Side-chain swaps in a minibinder against Endonuclease III

The target was Endonuclease III from Bacteria candidate phyla, possibly a single domain of it.

Target sequence: MKPSTDSVVKTLAVLKKAYPQKPDMDLGTPDDTILGTLLSARTTDAQVLKIWPSFRKRFPTWPSLAEANVEDIASAINTVGLYRSKAKAISGLAKKILADFGGNVPRTMEELTTLPGVGRKTASCVLSYAFGVPSIAVDTHVFRIARRLGWSSSRTPEQVERDLLALVSKRLWGEVNRRFVHFGRDVCIGGTPRCWRCPVACWCTFTPKTARPASR

Starting binder sequence: MTVPDLTDKQIEELADELYEELSIYVGFDKGEKFDYSGMNDDSFEFLADVLYDYFKDEGKEDILEEFIKNQ

Here is the predicted structure of the unmutated complex.
């Protein structure tokens, strides 16, 4: 049973009020956002943010990254998971942006996914966070919450994405990632969700709703 | 904290070994699994993220590292 369009709009509106903060990898510019999102793959945003100031001080521009030895990039990010492959991808990314896009991060999914280290998830984040282009990236929070709310019953992230694109009005696509990341860390957490604190429980098909654990 | 490198094959094998835990953890219906047959490279990146979140949220990062070491 599909949720109503009205319940979807109301759910996102309530979550916007509860979680108005921007995502951690919305770093303000397209350059910073694509680099931060690439670095965050198979690691945490917190680990990326920890090295971020020193990394960007050392490599402030696309030319500085393109001209650097890959080993120097790797040493600057070496506490981040997959740092050697990420360093190689960042070097290739910088070279391709300079060579093919005039030093500017491109604005389409098709162009973004030609960049080394940039898959569909990274590209969607860049489009949404940096350029305001309506898109949905299915991360672990979006996958879990969409299924729990009854917005999708699909078992792959690609099909969950398609279900959400069909269900959610285009003007609201960007709200999904922005709200679900914080909601998924606070209330609709992995494992046992905190349904007793859920501000959208009335529109959620997840059952049984959980109760607050007893003290001790 | 660093996430260990995993190949797509290691990701699939680990997800199969833990399918009951991952299903309960992410709120699948009982007996429901990820559909591995439809997965591409982006799906394996997503699955790695789910596994990482599970091990991190359960405080079991050392078990994941030991699994990779024994491959």
């Amino acid at each position: 049973m599909k949720p109503s369009t009205d319940s979807v709009v109301k759910t996102l509106a309530v979550l916007k009020k509860a979680y108005p903060q921007k995502p951690d990898m919305d770093l303000g510019t397209p350059d910073d956002t694509i680099l931060g999102t690439l670095l965050s793959a198979r690691t945490t945003d917190a680990q990326v943010l920890k090295i971020w100031p020193s990394f960007r001080k050392r490599f402030p521009t696309w030319p500085s990254l393109a001209e650097a030895n890959v080993e120097d990039i790797a040493s600057a990010i070496n506490t981040v998971g997959l740092y050697r492959s990420k360093a190689k991808a960042i070097s290739g990314l910088a070279k391709k942006i300079l060579a093919d896009f005039g030093g500017n991060v491109p604005r389409t999914m098709e162009e973004l996914t030609t960049l080394p280290g940039v898959g569909r998830k990274t590209a969607s984040c860049v489009l949404s966070y940096a350029f305001g282009v309506p898109s949905i990236a299915v991360d672990t929070h979006v996958f879990r919450i969409a299924r729990r709310l009854g917005w999708s019953s699909s078992r792959t992230p690609e099909q969950v994405e398609r279900d959400l694109l069909a269900l959610v009005s285009k003007r609201l696509w960007g709200e999904v990632n922005r709200r679900f990341v914080h909601f998924g860390r606070d209330v609709c957490i992995g494992g046992t969700p905190r349904c007793w604190r859920c501000p959208v429980a009335c529109w959620c098909t997840f059952t049984p709703k959980t109760a607050r654990p007893a003290s001790r | 904290m660093t996430v260990p490198d995993l190949t797509d094959k290691q990701i699939e094998e680990l997800a199969d070994e833990l399918y009951e835990e991952l299903s309960i953890y992410v709120g699948f219906d009982k007996g429901e699994k990820f559909d591995y047959s439809g997965m591409n490279d982006d799906s394996f990146e997503f699955l790695a993220d789910v596994l990482y979140d599970y091990f991190k949220d359960e405080g079991k990062e050392d078990i994941l590292e030991e699994f990779i070491k024994n491959q």

All structures and outcomes below were computed predictions, with no confirmation by experiment.

The first mutant, F28A+D53E, underperformed the starting design in silico. The binder's loop residue Phe28 had rested against target Phe143 and Arg147, while Asp53 in its second helix had hydrogen-bonded to target Thr140. The mutant could not be placed reliably on the target. Either removing the ring or lengthening the acid could have been responsible, and the start remained the baseline.

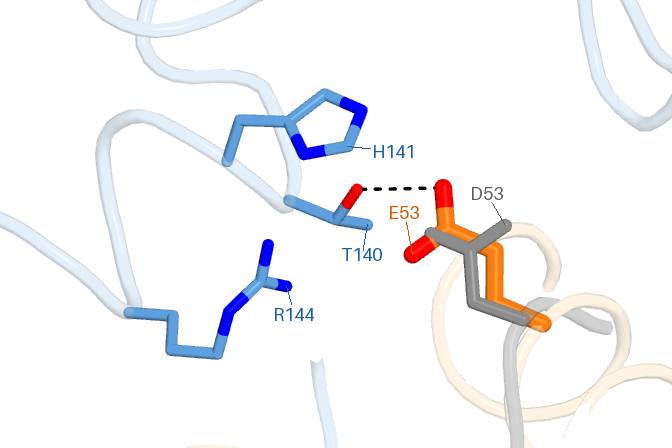
D53E, with the old side chain in gray, the new one in orange, and target Thr140, His141 and Arg144 in blue. Here and below, any dashes link polar atoms that lie close in one sampled model; the description keeps to bonds found in a majority of the models.

D29P was predicted to be neutral and was not kept. Aspartate and proline at this binder loop position both only grazed target Arg147, which suggested that the acid contributed little.

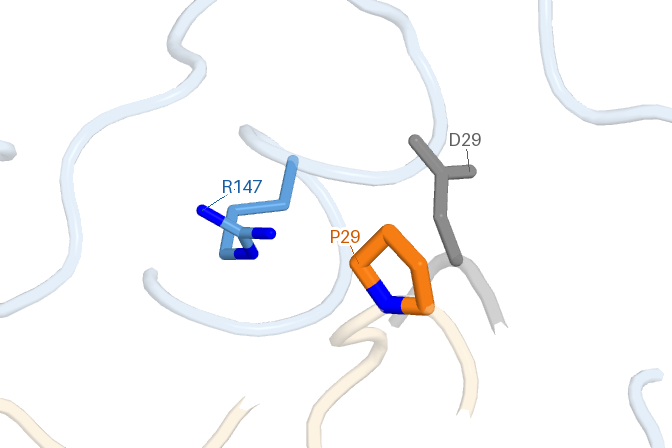
D29P beside target Arg147.

A48L, in the second helix, came out about level in the prediction and was set aside. Leucine lay against target Arg42, as alanine had. The binder shifted, bringing its Met39 onto target Thr156 and taking its Asp5 off target Leu82, changes that may have offset each other.

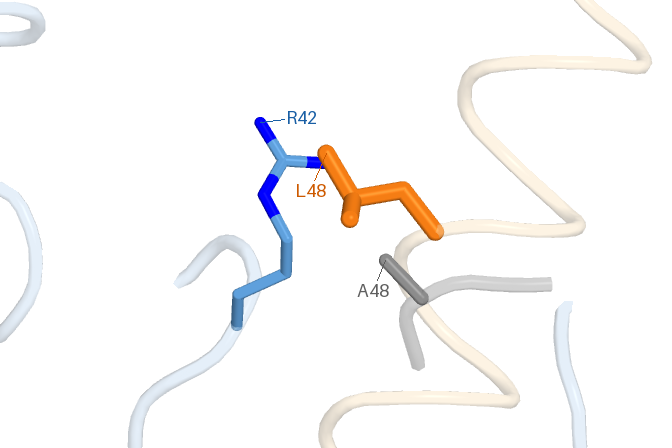
A48L beside target Arg42.

F34Y+Y52E was expected to reduce affinity. The binder's loop residue Phe34 had brushed target Phe143 and Arg155, and its Tyr52, in the second helix, had leaned on target Thr43. No dependable complex emerged, and the effects of the added hydroxyl and the new acid could not be separated.

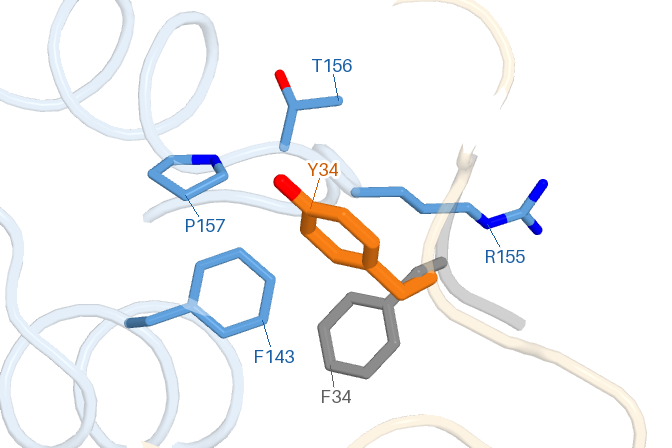
F34Y with target Phe143, Arg155, Thr156 and Pro157.

K56Q was predicted to be beneficial and became the baseline. Lys56, in the binder's second helix, had lacked a stable partner, whereas glutamine settled against target Thr44. A neutral amide may have suited that small polar residue better than a long cation did. Elsewhere, binder Ser43 gained a backbone hydrogen bond to target Glu158, and binder Lys33 lost its own to target Arg155.

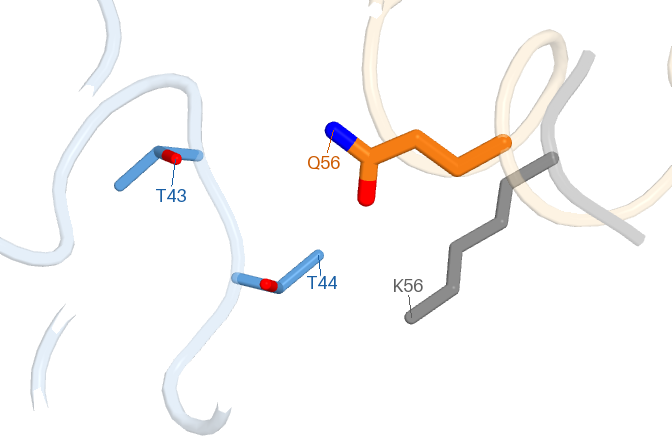
K56Q with target Thr43 and Thr44.

F46M came out far behind in the prediction. Phe46, in the binder's second helix, had nestled among target Asp139, Thr140, Phe143 and Pro157, and with methionine the binding mode became uncertain. A flexible chain probably could not fill this site as the flat ring had.

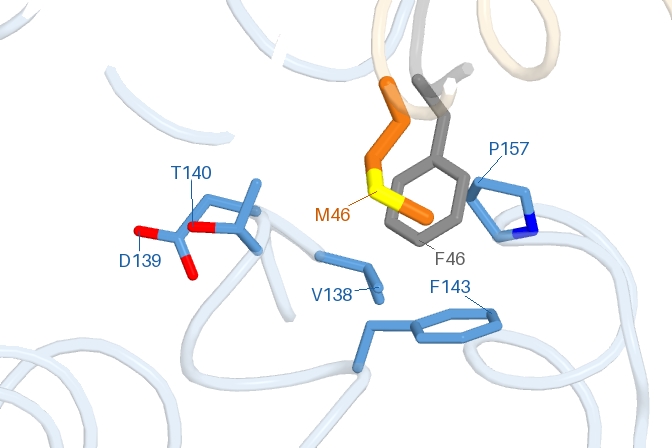
F46M among target Asp139, Thr140, Phe143 and Pro157.

D49N outperformed the baseline in silico and was carried forward. At this second-helix position, acid and amide alike hydrogen-bonded to the backbone of target Arg42. Binder Tyr25 lost a backbone hydrogen bond with target Gly191, and binder Phe34 lost its packing against target Phe143, so the contacts did not explain the gain.

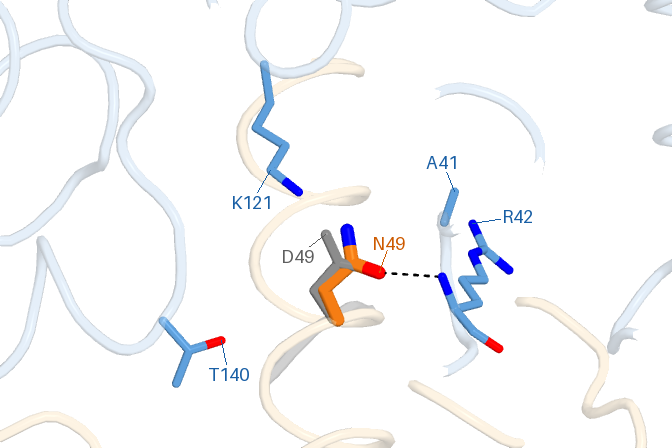
D49N with target Ala41, Arg42, Lys121 and Thr140.

D35E+D53R was predicted to be deleterious. In the binder's loop, Glu35 lay against target Arg155 and Thr156, where aspartate had only skimmed Arg155. At binder position 53, however, the hydrogen bond to target Thr140 gave way to an arginine near target Arg185. Charge repulsion was a plausible cause, though it was not isolated, and binder Asn40 also lost its hydrogen bond to target Glu158.

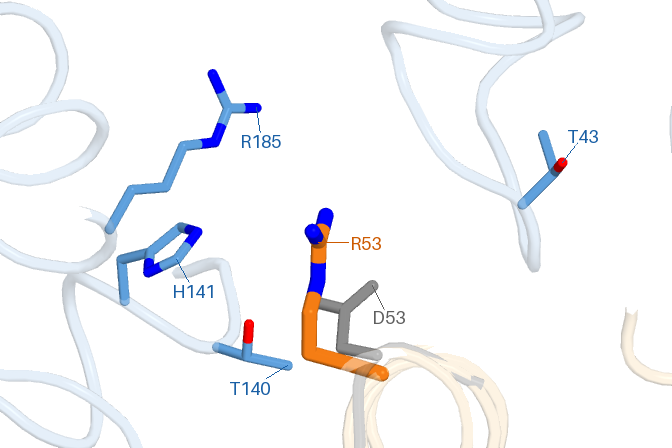
D53R with target Thr140, His141 and Arg185.

S43F was expected to enhance affinity and joined the baseline. Both side chains met target Pro157 from the second helix, but the aromatic ring presumably covered more of the proline's nonpolar surface. Binder Val3 gained contact with target Gly81, and binder Phe34 returned to target Phe143. The binder's Glu45 traded a salt bridge with target Arg42 for packing against target Ala41, while its Asn40 lost the hydrogen bond to target Glu158.

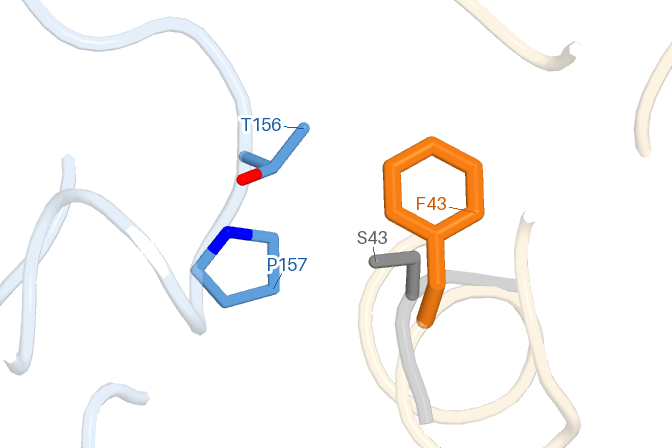
S43F with target Thr156 and Pro157.

F34D+N49I underperformed by a wide margin in silico. Binder Phe34 had rested on target Phe143, and binder Asn49 had by now been hydrogen-bonding to the backbone of target Ser40, Arg42 and Thr43. The mutant had no trustworthy placement. It put a charge at a nonpolar contact and a hydrocarbon at a polar one, and either might have been costly.

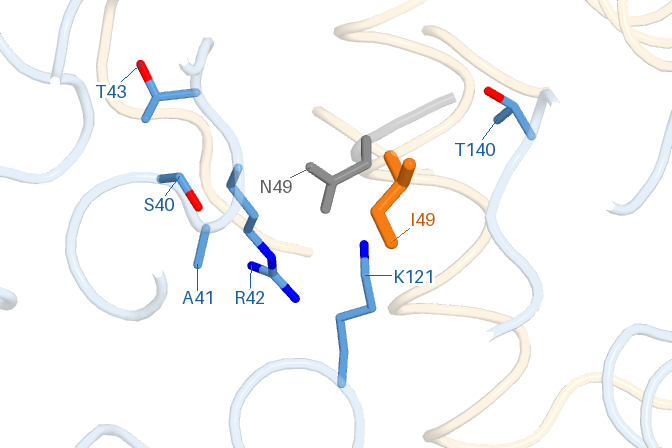
N49I with target Ser40, Arg42, Thr43 and Lys121.

The reversion N49D came out behind in the prediction. Aspartate kept the hydrogen bonds to the backbone of target Arg42 and Thr43 but lost that to Ser40. Neither a new salt bridge with target Lys121 nor contact between binder Asp35 and target Arg155 compensated. This stretch of target backbone probably preferred an amide, which can donate hydrogen bonds as well as accept them.

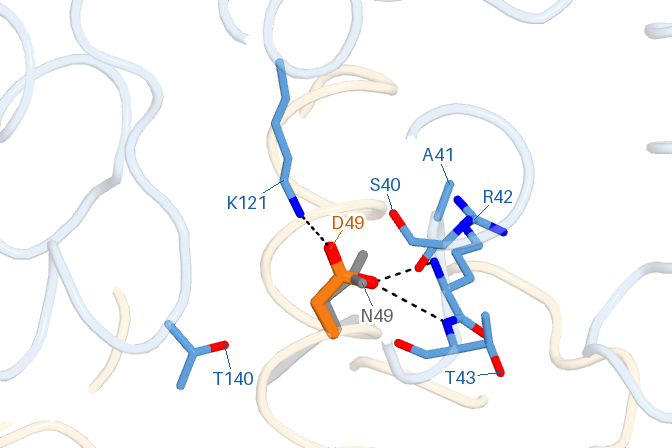
N49D with target Ser40, Arg42, Thr43 and Lys121.

D5P+D35E was predicted to be strongly deleterious. Of these binder loop positions, residue 5 moved from target Leu82 to Thr79 and Tyr83, while residue 35 went from no stable contact to glancing ones with target Arg155, Thr156 and Gln159. New contacts formed elsewhere, but binder Val3, Ile24 and Gly27 lost theirs with target Gly81, Gly191 and Arg147, respectively. The cost may have come from this wider rearrangement, and could not be assigned to either swap.

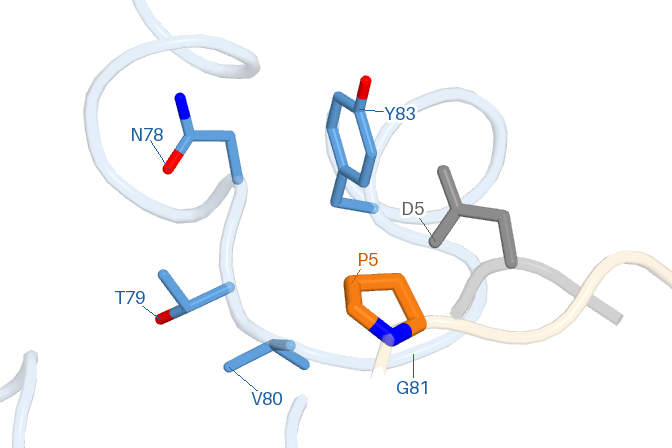
D5P with target Thr79, Gly81 and Tyr83, the old binder overlaid on the new pose.

F34V was expected to reduce affinity sharply. Valine made no lasting contact where the ring had reached target Phe143. New interactions, including a salt bridge from binder Glu32 to target Arg155, did not make up for it. Being hydrophobic was apparently not enough at this position without the reach of phenylalanine.

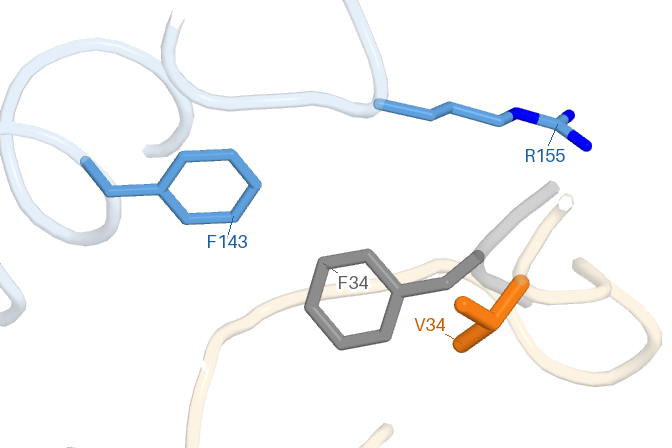
F34V with target Phe143 and Arg155.

Y25E, in the first helix, fell far behind in the prediction. Tyrosine had lain against target Thr140 and Gly190, whereas glutamate made a backbone hydrogen bond to target Arg144. Binder Gly27 also lost its backbone hydrogen bond to target Arg147, suggesting that the ring both covered target surface and helped position the following loop.

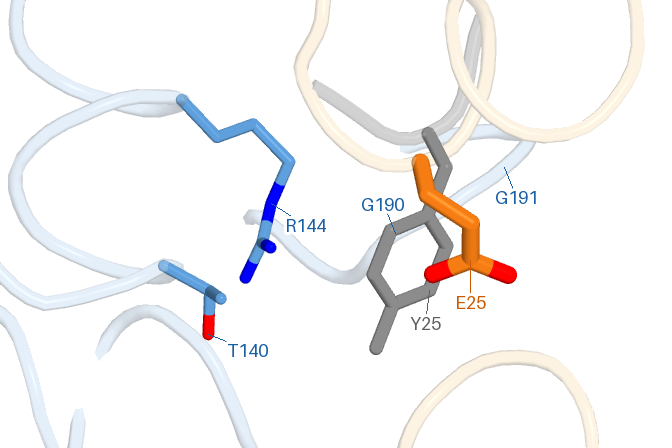
Y25E with target Thr140, Arg144, Gly190 and Gly191.

I11L+D29K came out ahead in the prediction, and both swaps entered the baseline. Before and after, binder residue 11 in the first helix only brushed target Arg42, as loop residue 29 did target Arg147. Binder Ile24 lost its contact with target Gly191. Nothing in these contacts explained the improvement, and neither swap could be credited alone.

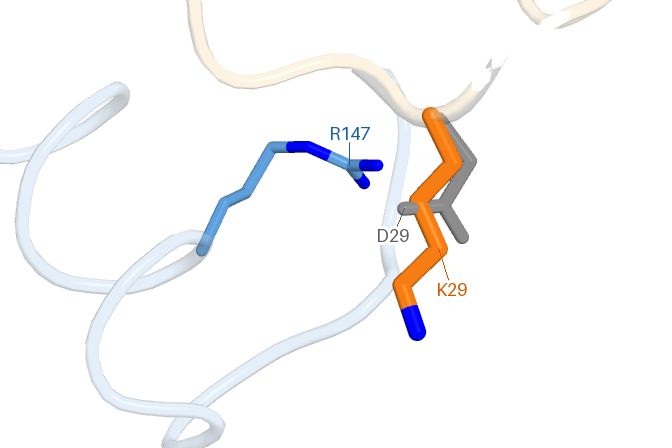
D29K beside target Arg147.

A large drop in affinity was predicted for D8F+Y25Q. In the binder's first helix, Phe8 found no stable partner to replace the salt bridge with target Arg42. Binder Gln25 behaved as glutamate had, exchanging contact with target Thr140 and Gly190 for a backbone hydrogen bond to target Arg144, and binder Gly27 again lost its bond to target Arg147. That resemblance implicated the missing tyrosine, although the broken salt bridge may have contributed.

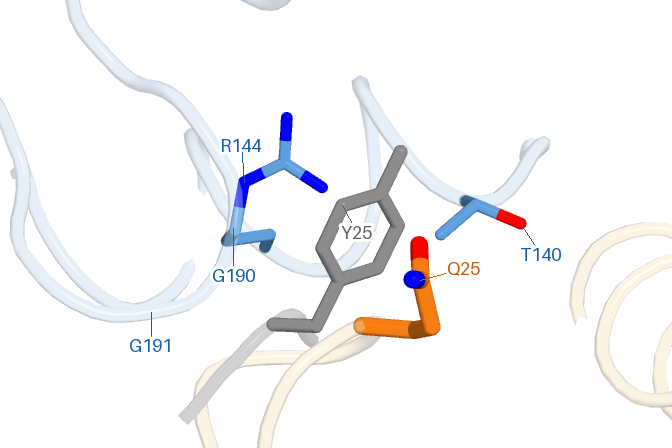
Y25Q with target Thr140, Arg144, Gly190 and Gly191.

K29L+D53Y greatly underperformed the baseline in silico. Binder residue 29 still only skimmed target Arg147. Binder Tyr53 lay against target Thr44 and Thr140 without aspartate's hydrogen bond, while the binder's Tyr25 came off target Thr140 and its Val3 off target Thr43. The bulky ring may have crowded the site, but its effect was not isolated.

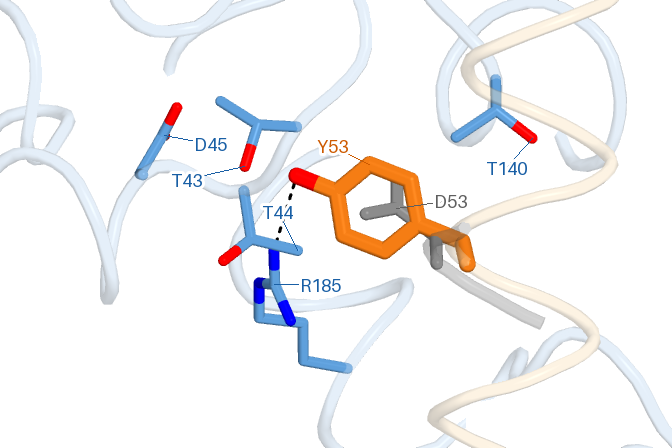
D53Y with target Thr43, Thr44, Thr140 and Arg185.

F46Y was predicted to be deleterious. Tyrosine kept the contacts with target Asp139, Phe143 and Pro157 and added Thr140. Binder Tyr25, however, lost touch with that threonine, and binder Asp42 lost its hydrogen bond to the backbone of target Arg120. Making room for the hydroxyl seemed to disturb other contacts.

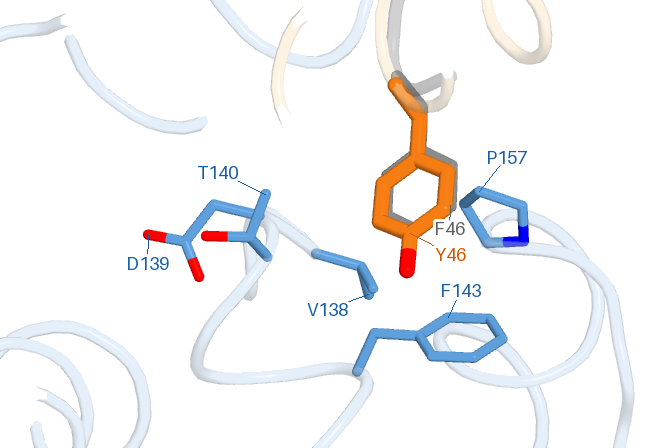
F46Y among target Asp139, Thr140, Phe143 and Pro157.

The best design overall carried I11L+D29K+S43F+D49N+K56Q. It came out far ahead of the start in the prediction, with a confidently modelled interface.

Final binder sequence: MTVPDLTDKQLEELADELYEELSIYVGFKKGEKFDYSGMNDDFFEFLANVLYDYFQDEGKEDILEEFIKNQ

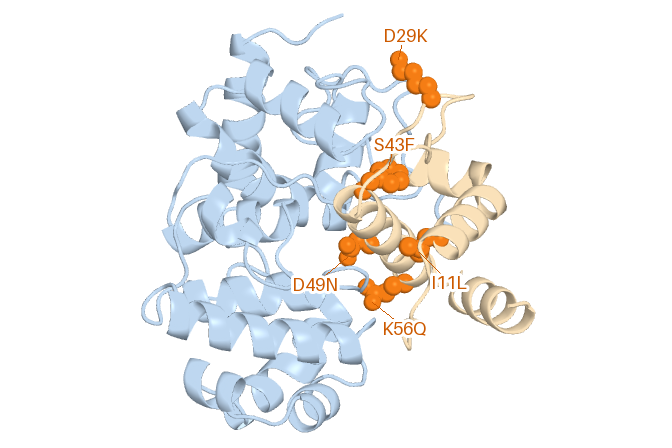
The whole final complex, with the target in pale blue, the binder in pale orange, and side chains that differ from the start as orange spheres.

Against this target, the predictions favored aromatic packing alongside compact polar side chains. The binder did best with phenylalanine at 46 against target Asp139, Phe143 and Pro157, at 43 on target Pro157, and at 34 near target Phe143, with tyrosine at 25 over target Thr140 and Gly190. Neutral amides were preferred at 49, where asparagine bonded to the backbone of target Ser40, Arg42 and Thr43, and at 56, where glutamine met target Thr44. Paired swaps gave weaker support for binder Leu11 with Lys29, and for keeping binder Asp8, Phe28 and Asp53 opposite target Arg42, Phe143 and Thr140, respectively.

The predictions disfavored replacing the binder's rings at 25, 34 or 46 with the nonaromatic residues tried, adding a hydroxyl at 46, and placing an acid at 49, even one that formed a salt bridge. With less certainty, they also argued against longer or bulkier side chains at binder position 53.